# Mutating a minibinder against a PDZ protein

The target is Multi PDZ domain protein 1-like protein from Psoroptidia.

Target sequence, possibly a single domain of the protein: MMVVMMMMMMMILEQNSTKIIELYKGPNGFGFSIVGGYESMHGNLPICVSKIIPNGSASIDGRLQKGDILLTVNGIDLNGLTHDEVVDILKNIDGECQLLILNGR

Starting minibinder sequence: SNPSSAEDKLIAFFLVIRYLRFKRRGVPEERREEVLREIERYLDSELGRRVRRKLERADGEDDLDPYIKLLGIKQIEV

Folding the sequences together gives this model.
């Protein structure tokens, strides 16, 4: 979808940076929430961190922030995956998760 | 007019994120206004005005939760 693709390109150009972070799965997961994912009507919508859970792994690590865009998880490209597919990937990881992030700030 | 679709609300939500970043970075009002108009293109007029008013009152780094609730965005904890 052209509008969503243009929005993705503009976000990339405006941020100028990516970051790679490693999180370890805590007792209640990685400690963040996501929104977005593929929708057939509008094409690929990005996966975005919507919330950092207090005292969770992401919060304690401190590098992941609300508004960050997830590009890959353990090298898996999230482009074209649905919300539920990305959730399943993240929930099925044991131990360390390597995230390629487009900085949302 | 027609109620906004779930896809339209999700697109509008990403435009909300863009607007808040523009505001945080001091992007000129004209450029920020373009984003507000795009948000309103995806939402019915009542919802669009509610989102616009909330964004115009935002002061720097705002919590996304109010927009997630207002737009009914699917959010899953991982």
């Amino acid at each position: 979808m052209m509008v969503v693709m243009m929005m993705m390109m503009m976000m990339i150009l405006e941020q100028n940076s990516t970051k790679i972070i490693e999180l370890y799965k805590g007792p209640n997961g990685f400690g963040f929430s996501i929104v977005g994912g593929y929708e057939s009507m509008h094409g690929n919508l990005p996966i975005c961190v919507s919330k950092i859970i207090p005292n969770g792994s992401a919060s304690i690590d401190g590098r992941l922030q609300k508004g960050d865009i997830l590009l890959t998880v353990n090298g898996i490209d999230l482009n074209g995956l649905t919300h539920d597919e990305v959730v399943d990937i993240l929930k099925n990881i044991d131990g360390e998760c390597q995230l390629l992030i487009l900085n949302g700030r | 007019s027609n109620p906004s679709s779930a896809e339209d609300k999700l697109i509008a939500f990403f435009l909300v994120i863009r607007y808040l970043r523009f505001k945080r970075r001091g992007v000129p009002e004209e450029r920020r206004e373009e984003v507000l108009r795009e948000i309103e293109r995806y939402l019915d007029s009542e919802l669009g005005r509610r989102v616009r008013r909330k964004l115009e009152r935002a002061d720097g780094e705002d919590d996304l939760d109010p927009y997630i609730k207002l737009l009914g965005i699917k959010q899953i904890e991982v």

All structures and binding effects described here come from a prediction model, not from laboratory measurements.

## Round 1: E7R, L10I and E77M

With E7R, L10I and E77M in the binder, computed binding goes down. In helix 1, R7 removes a like-charge pairing with target E39 but stops packing against that residue and target M41, while I10 trades target G36 for H42. In the binder's tail, M77 still rests on target I53. Lost packing may outweigh the charge relief, and the starting design remains the incumbent.

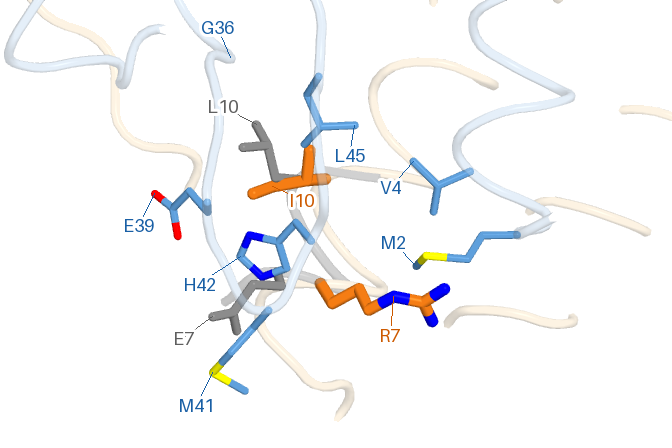
E7R and L10I, with old side chains in gray, new ones in orange, and target residues including E39, H42 and L45 in blue. Dashes in these pictures mark polar contacts in a single prediction; a bond that most other predictions lack is treated as absent in the text.

## Round 2: E7K, Q75H and V78G

Together, E7K, Q75H and V78G are expected to hurt badly. The model cannot place this binder reliably, so only the old contacts offer clues. Binder Q75 hydrogen-bonds to target S50, and the terminal V78 nestles against target F32, V87 and L90. PDZ domains typically grip a hydrophobic final side chain, so glycine is a plausible culprit, though it is not tested alone.

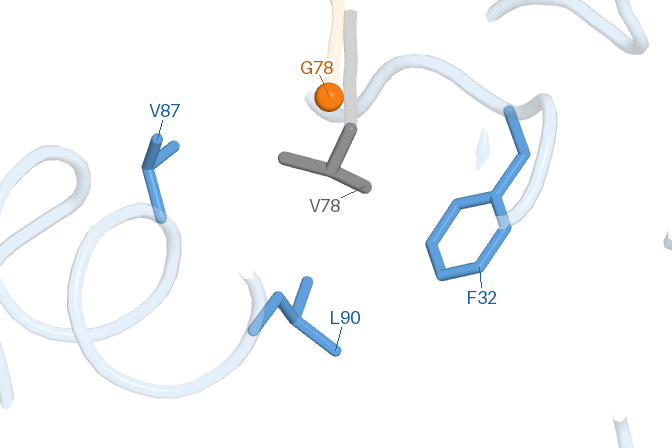
V78G beside target F32, V87 and L90.

## Round 3: I76T and E77D

The tail mutations I76T and E77D raise computed binding. T76 keeps isoleucine's backbone hydrogen bond to target I34 and its packing against target H83 and V87, while its hydroxyl adds a hydrogen bond to that histidine. The shorter D77 stays against target I53 and bonds to target S33. Either polar contact could contribute, and both mutations enter the incumbent.

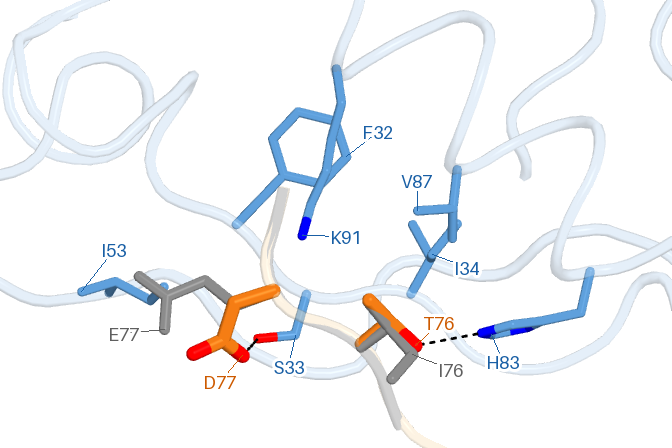
I76T and E77D among target S33, I34, I53, H83 and V87.

## Round 4: R21L and Y42E

R21L with Y42E is inferior by the score and is dropped. On helix 1, leucine can lie against target G104 and R105 but cannot replace arginine's salt bridge to target E14. On helix 2, Y42E gives up only a faint touch on target V3, making the salt bridge the likelier loss.

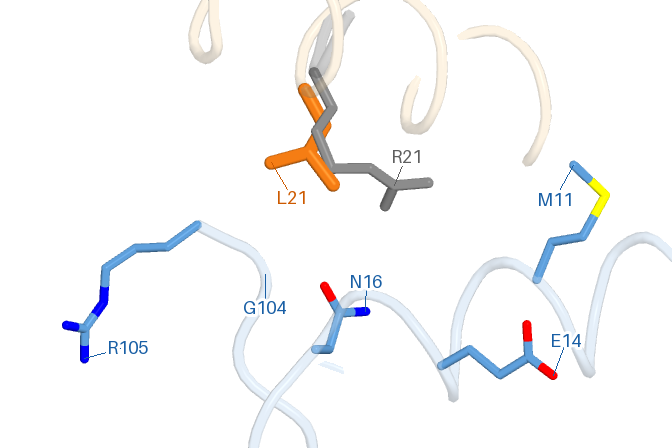
R21L near target E14, G104 and R105.

## Round 5: T76I and D77S

Computed binding goes down with T76I and D77S, so the incumbent stands. Restoring isoleucine removes the hydrogen bond to target H83. Serine preserves the bond to target S33 but no longer reaches target I53. This fits a useful role for the threonine hydroxyl, although the lost packing could also matter.

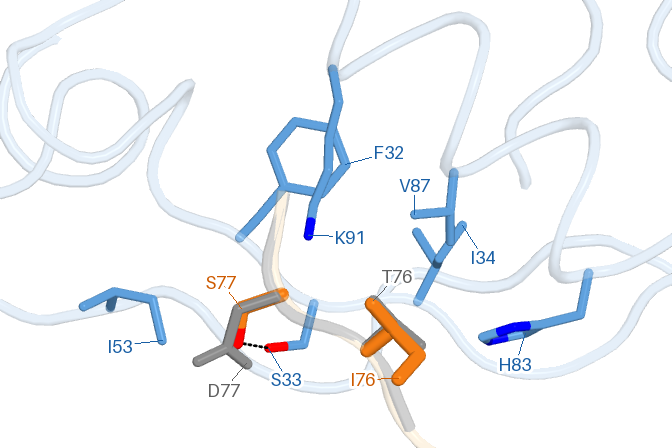
T76I and D77S with target S33, I53 and H83.

## Round 6: D8E, F13Y and D77E

D8E, F13Y and D77E leave computed binding about level and are not kept. Binder position 8 has no stable target contact either way, and Y13 covers target V35 as phenylalanine does. E77 loses the hydrogen bond to target S33, suggesting that this bond is dispensable, unless new backbone contacts made by binder R21 and R25 compensate.

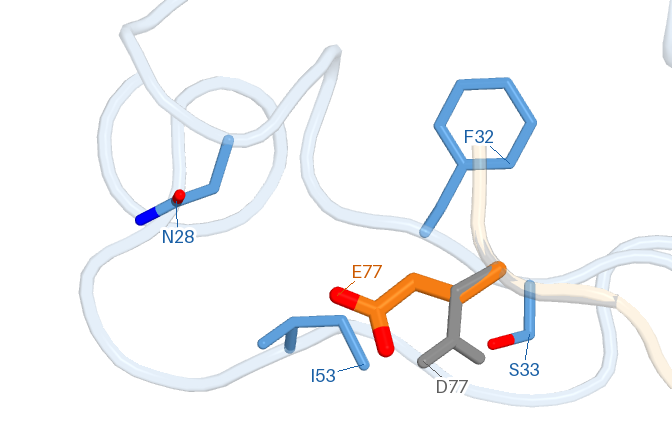
D77E next to target S33 and I53.

## Round 7: L15M, D63N and I73T

The combination of L15M, D63N and I73T is expected to hurt, and it is discarded. M15 only grazes target M7, where leucine packs, and loop position 63 remains marginal to target K66. T73 still meets target V35, but a polar hydroxyl may suit that greasy neighbor less well than isoleucine's hydrocarbon.

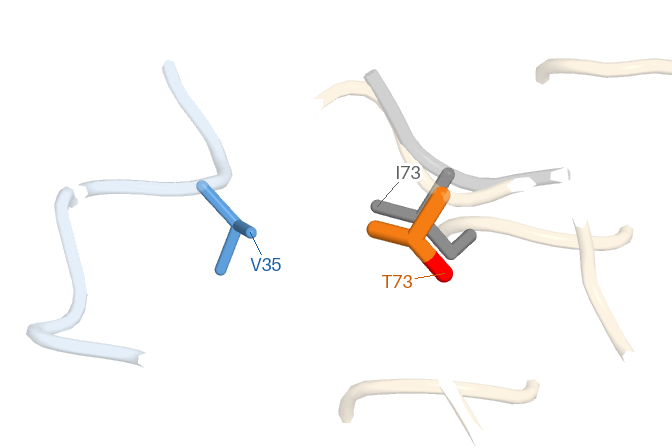
I73T against target V35.

## Round 8: L10M and F14W

L10M and F14W roughly tie with the incumbent by the score, so it stays. Both sit on helix 1. M10 retains target G36 and L45, while W14 holds target M7 and P46 but lets go of G36 and C48. This patch seems to accept other large hydrophobic side chains.

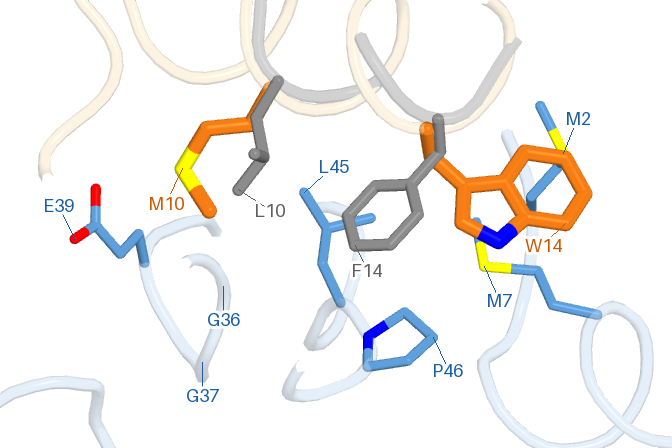
F14W and L10M amid target M7, G36, L45 and P46.

## Round 9: L10F, R24A and L64Q

Introducing L10F, R24A and L64Q lowers computed binding. The bulkier F10 reaches target V35, P46 and C48, but A24 abandons target R105, and Q64 on helix 4 moves from target S50 to K66. The whole binder shifts, and its R25 and D62 also lose hold of target R105. Extra local packing apparently cannot pay for these losses, and the incumbent stays.

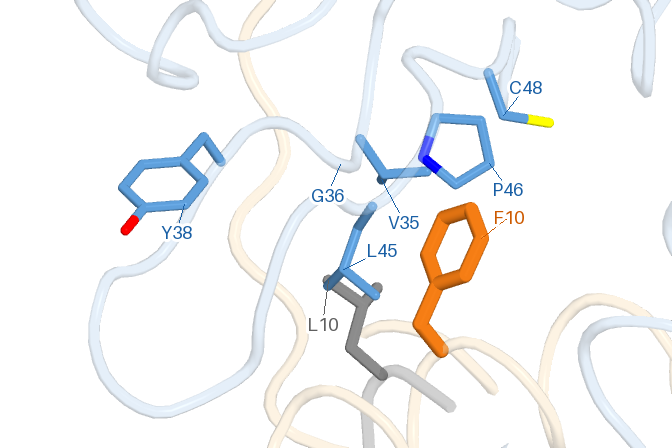
L10F surrounded by target V35, G36, L45, P46 and C48.

## Round 10: F14I and T76N

F14I plus T76N is far inferior by the score and goes no further. Binder I14 loses target G36 and C48, but so does the tolerated tryptophan, so those contacts alone do not explain the drop. N76 still hydrogen-bonds to target H83 yet no longer packs against it. Reduced bulk at binder position 14, a poorer fit at 76, or both may be responsible.

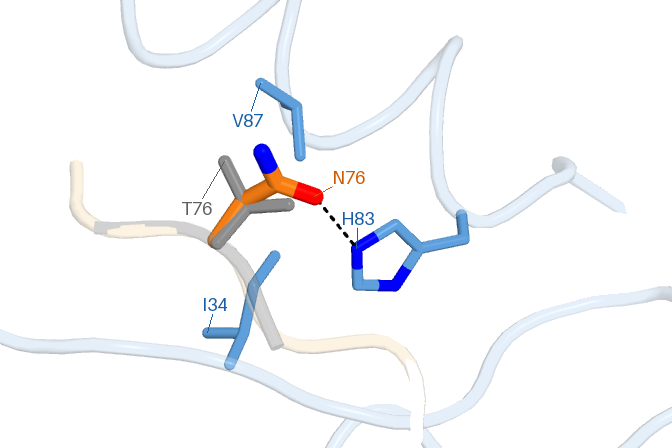
T76N alongside target I34, H83 and V87.

## Round 11: L10M, Y42R and I68V

With L10M, Y42R and I68V, computed binding hardly moves, and none is adopted. M10 keeps only target L45, R42 has no lasting target contact, and V68 skims target V35 and S50 as isoleucine does. Methionine again looks acceptable, and the other positions appear peripheral.

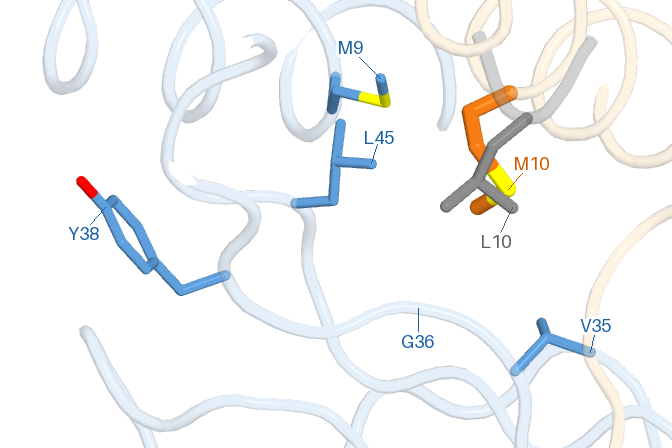
L10M near target G36, Y38 and L45.

## Round 12: R21S and D65W

R21S and D65W are expected to hurt and are left behind. Serine forfeits the salt bridge to target E14, and nearby binder R25 loses hydrogen bonds to target N16 and R105. W65 finds no stable partner, whereas aspartate brushes target K51. As in round 4, the loss of binder R21 is the leading suspect.

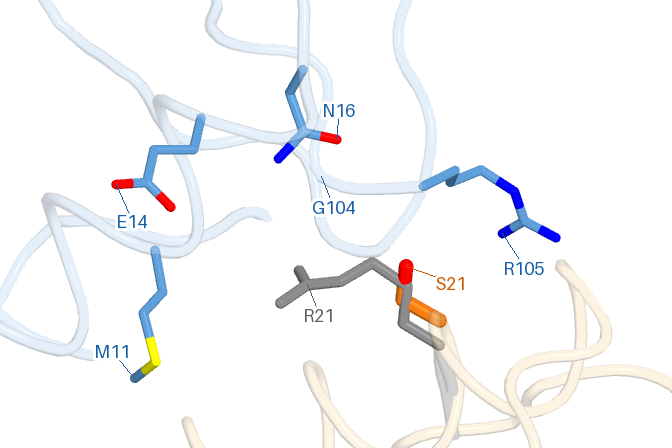
R21S with target E14, N16, G104 and R105.

## Round 13: S5T, L64Y and D65E

S5T, L64Y and D65E send computed binding sharply up. On helix 4, Y64 keeps leucine's contact with target S50 and spreads its ring onto target K66 and G67. E65, a carbon longer than aspartate, turns a glancing contact with target K51 into packing and a salt bridge. T5 makes no stable target contact, so the gain probably comes from helix 4. All three join the incumbent.

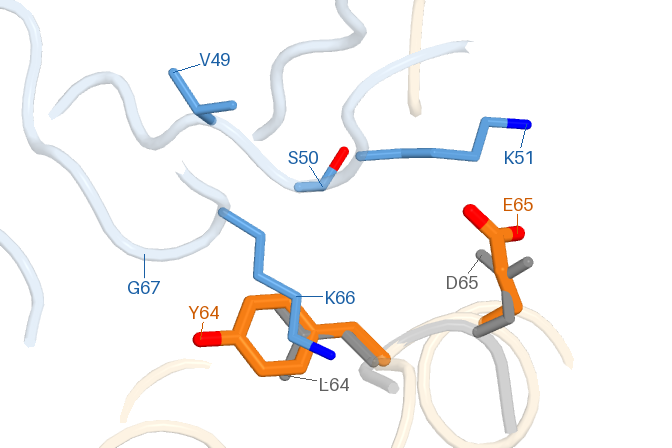
L64Y and D65E facing target S50, K51, K66 and G67.

## Round 14: F13D, I17R and F22P

After F13D, I17R and F22P, computed binding goes down steeply, and the incumbent holds. D13 loses the packing on target V35, R17 and P22 lose light contacts with target C48 and E14, and the binder shifts. Charges replace hydrophobic side chains while proline may disrupt helix 1, so the blame cannot be apportioned.

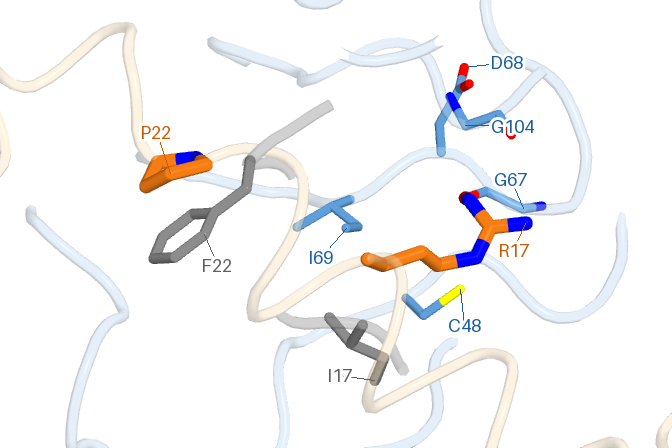
I17R and F22P near target C48, G67 and G104, with the old binder overlaid on the new pose.

## Round 15: E38A and Y64L

The variant carrying E38A and Y64L is inferior by the score and is set aside. Binder position 38, on helix 2, has no stable target contact in either form. Leucine at 64 retains target S50 but loses K66 and G67, which points to the value of tyrosine's broader surface.

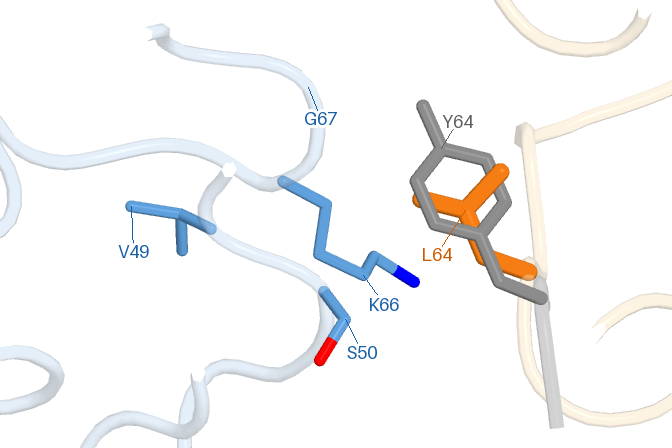
Y64L beside target S50, K66 and G67.

## Round 16: T5S, F14K and K74R

T5S, F14K and K74R are expected to hurt severely and are rejected. S5 stays off the interface, and R74 preserves the salt bridge to target D84. K14, however, leaves the patch formed by target M7, M11, G36, P46 and C48, turning to target N44 and L45. A charge at this hydrophobic site is the most likely cause.

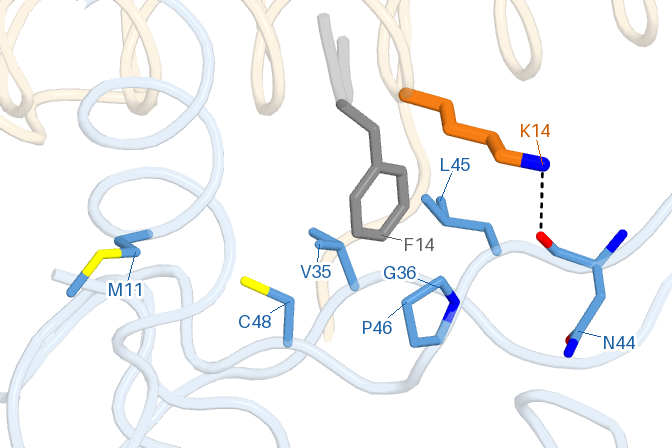
F14K among target M11, N44, L45, P46 and C48.

## Round 17: I11A and Y64L

Pairing I11A with Y64L brings computed binding down, so neither is kept. Binder I11 packs against target V4, M7, H42 and L45, whereas alanine scarcely reaches M7. L64 again loses target K66 and G67. Because Y64L also accompanies a drop in round 15, alanine's own cost is uncertain.

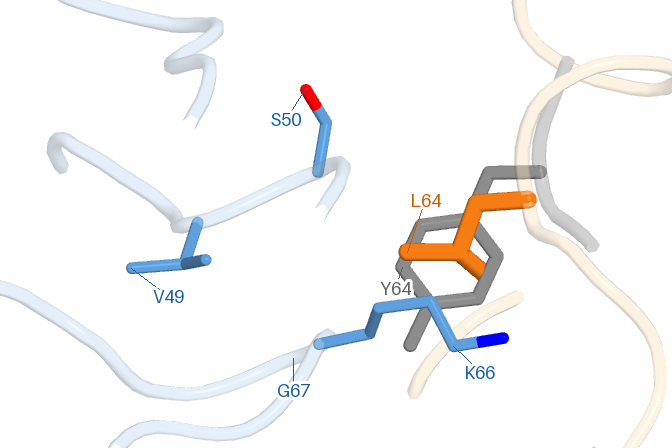
Y64L with target V49, S50, K66 and G67.

## Round 18: F22W, E65Q and I68V

F22W, E65Q and I68V are about even by the score, leaving the incumbent in place. W22 and V68 shed only faint contacts. Q65 loses the salt bridge to target K51 but still lies against it and gains a hydrogen bond to the backbone of target S50. Reach and polarity may matter more here than charge.

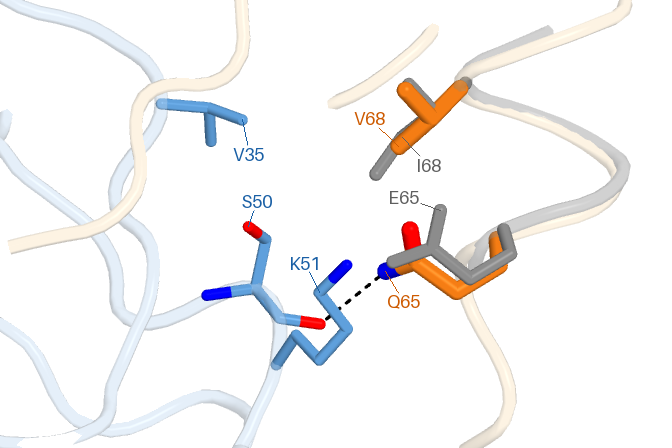
E65Q and I68V near target V35, S50 and K51.

## Round 19: E7A and R18Q

E7A and R18Q are expected to make little difference and are not carried forward. A7 escapes the like charge of target E39 but packs less, while Q18 gives up a salt bridge to target E14. These effects may cancel, or each may be small.

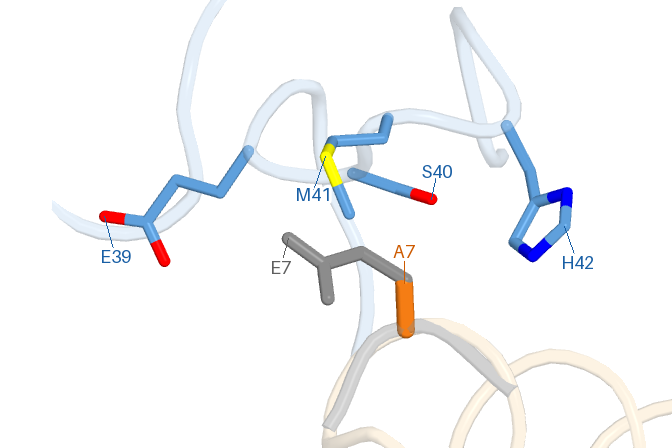
E7A beside target E39, M41 and H42.

## The final design: S5T, L64Y, D65E, I76T and E77D

The best design combines the mutations of rounds 3 and 13 and is far superior to the start by the score, with a confidently predicted interface.

Final sequence: SNPSTAEDKLIAFFLVIRYLRFKRRGVPEERREEVLREIERYLDSELGRRVRRKLERADGEDDYEPYIKLLGIKQTDV

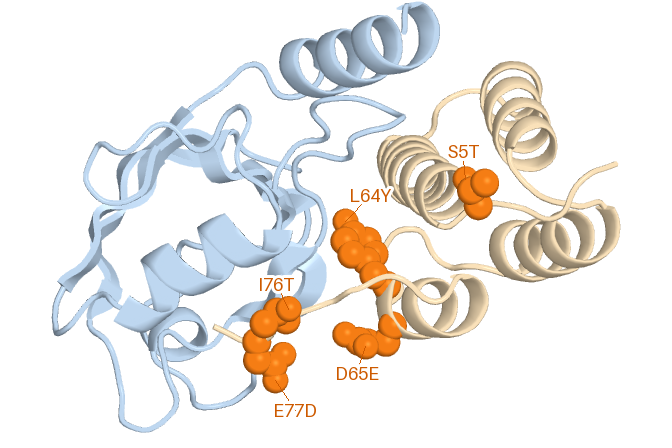
The final complex, with the target in pale blue, the binder in pale orange, and side chains that differ from the start as orange spheres.

## What this target wants from a binder

Because the mutations come in groups, individual preferences are inferences. In the binder's tail, the predictions favor a hydrophobic terminal V78 against target F32, V87 and L90, and T76, which both packs against and hydrogen-bonds to target H83. Position 77 appears to accept either acidic residue.

On helix 1, they favor a large aromatic at position 14 near target M7 and P46, supported by leucine or methionine at 10 and an aromatic at 13. Arginine at 21 supplies a salt bridge to target E14. On helix 4, they favor tyrosine at 64 across target S50, K66 and G67, and glutamate or glutamine at 65 to reach target K51.

The changes to avoid are those found in the designs with the worst predicted binding: glycine at the binder's end, charges on helix 1's hydrophobic face, proline within that helix, and a smaller side chain at 14 combined with asparagine at 76.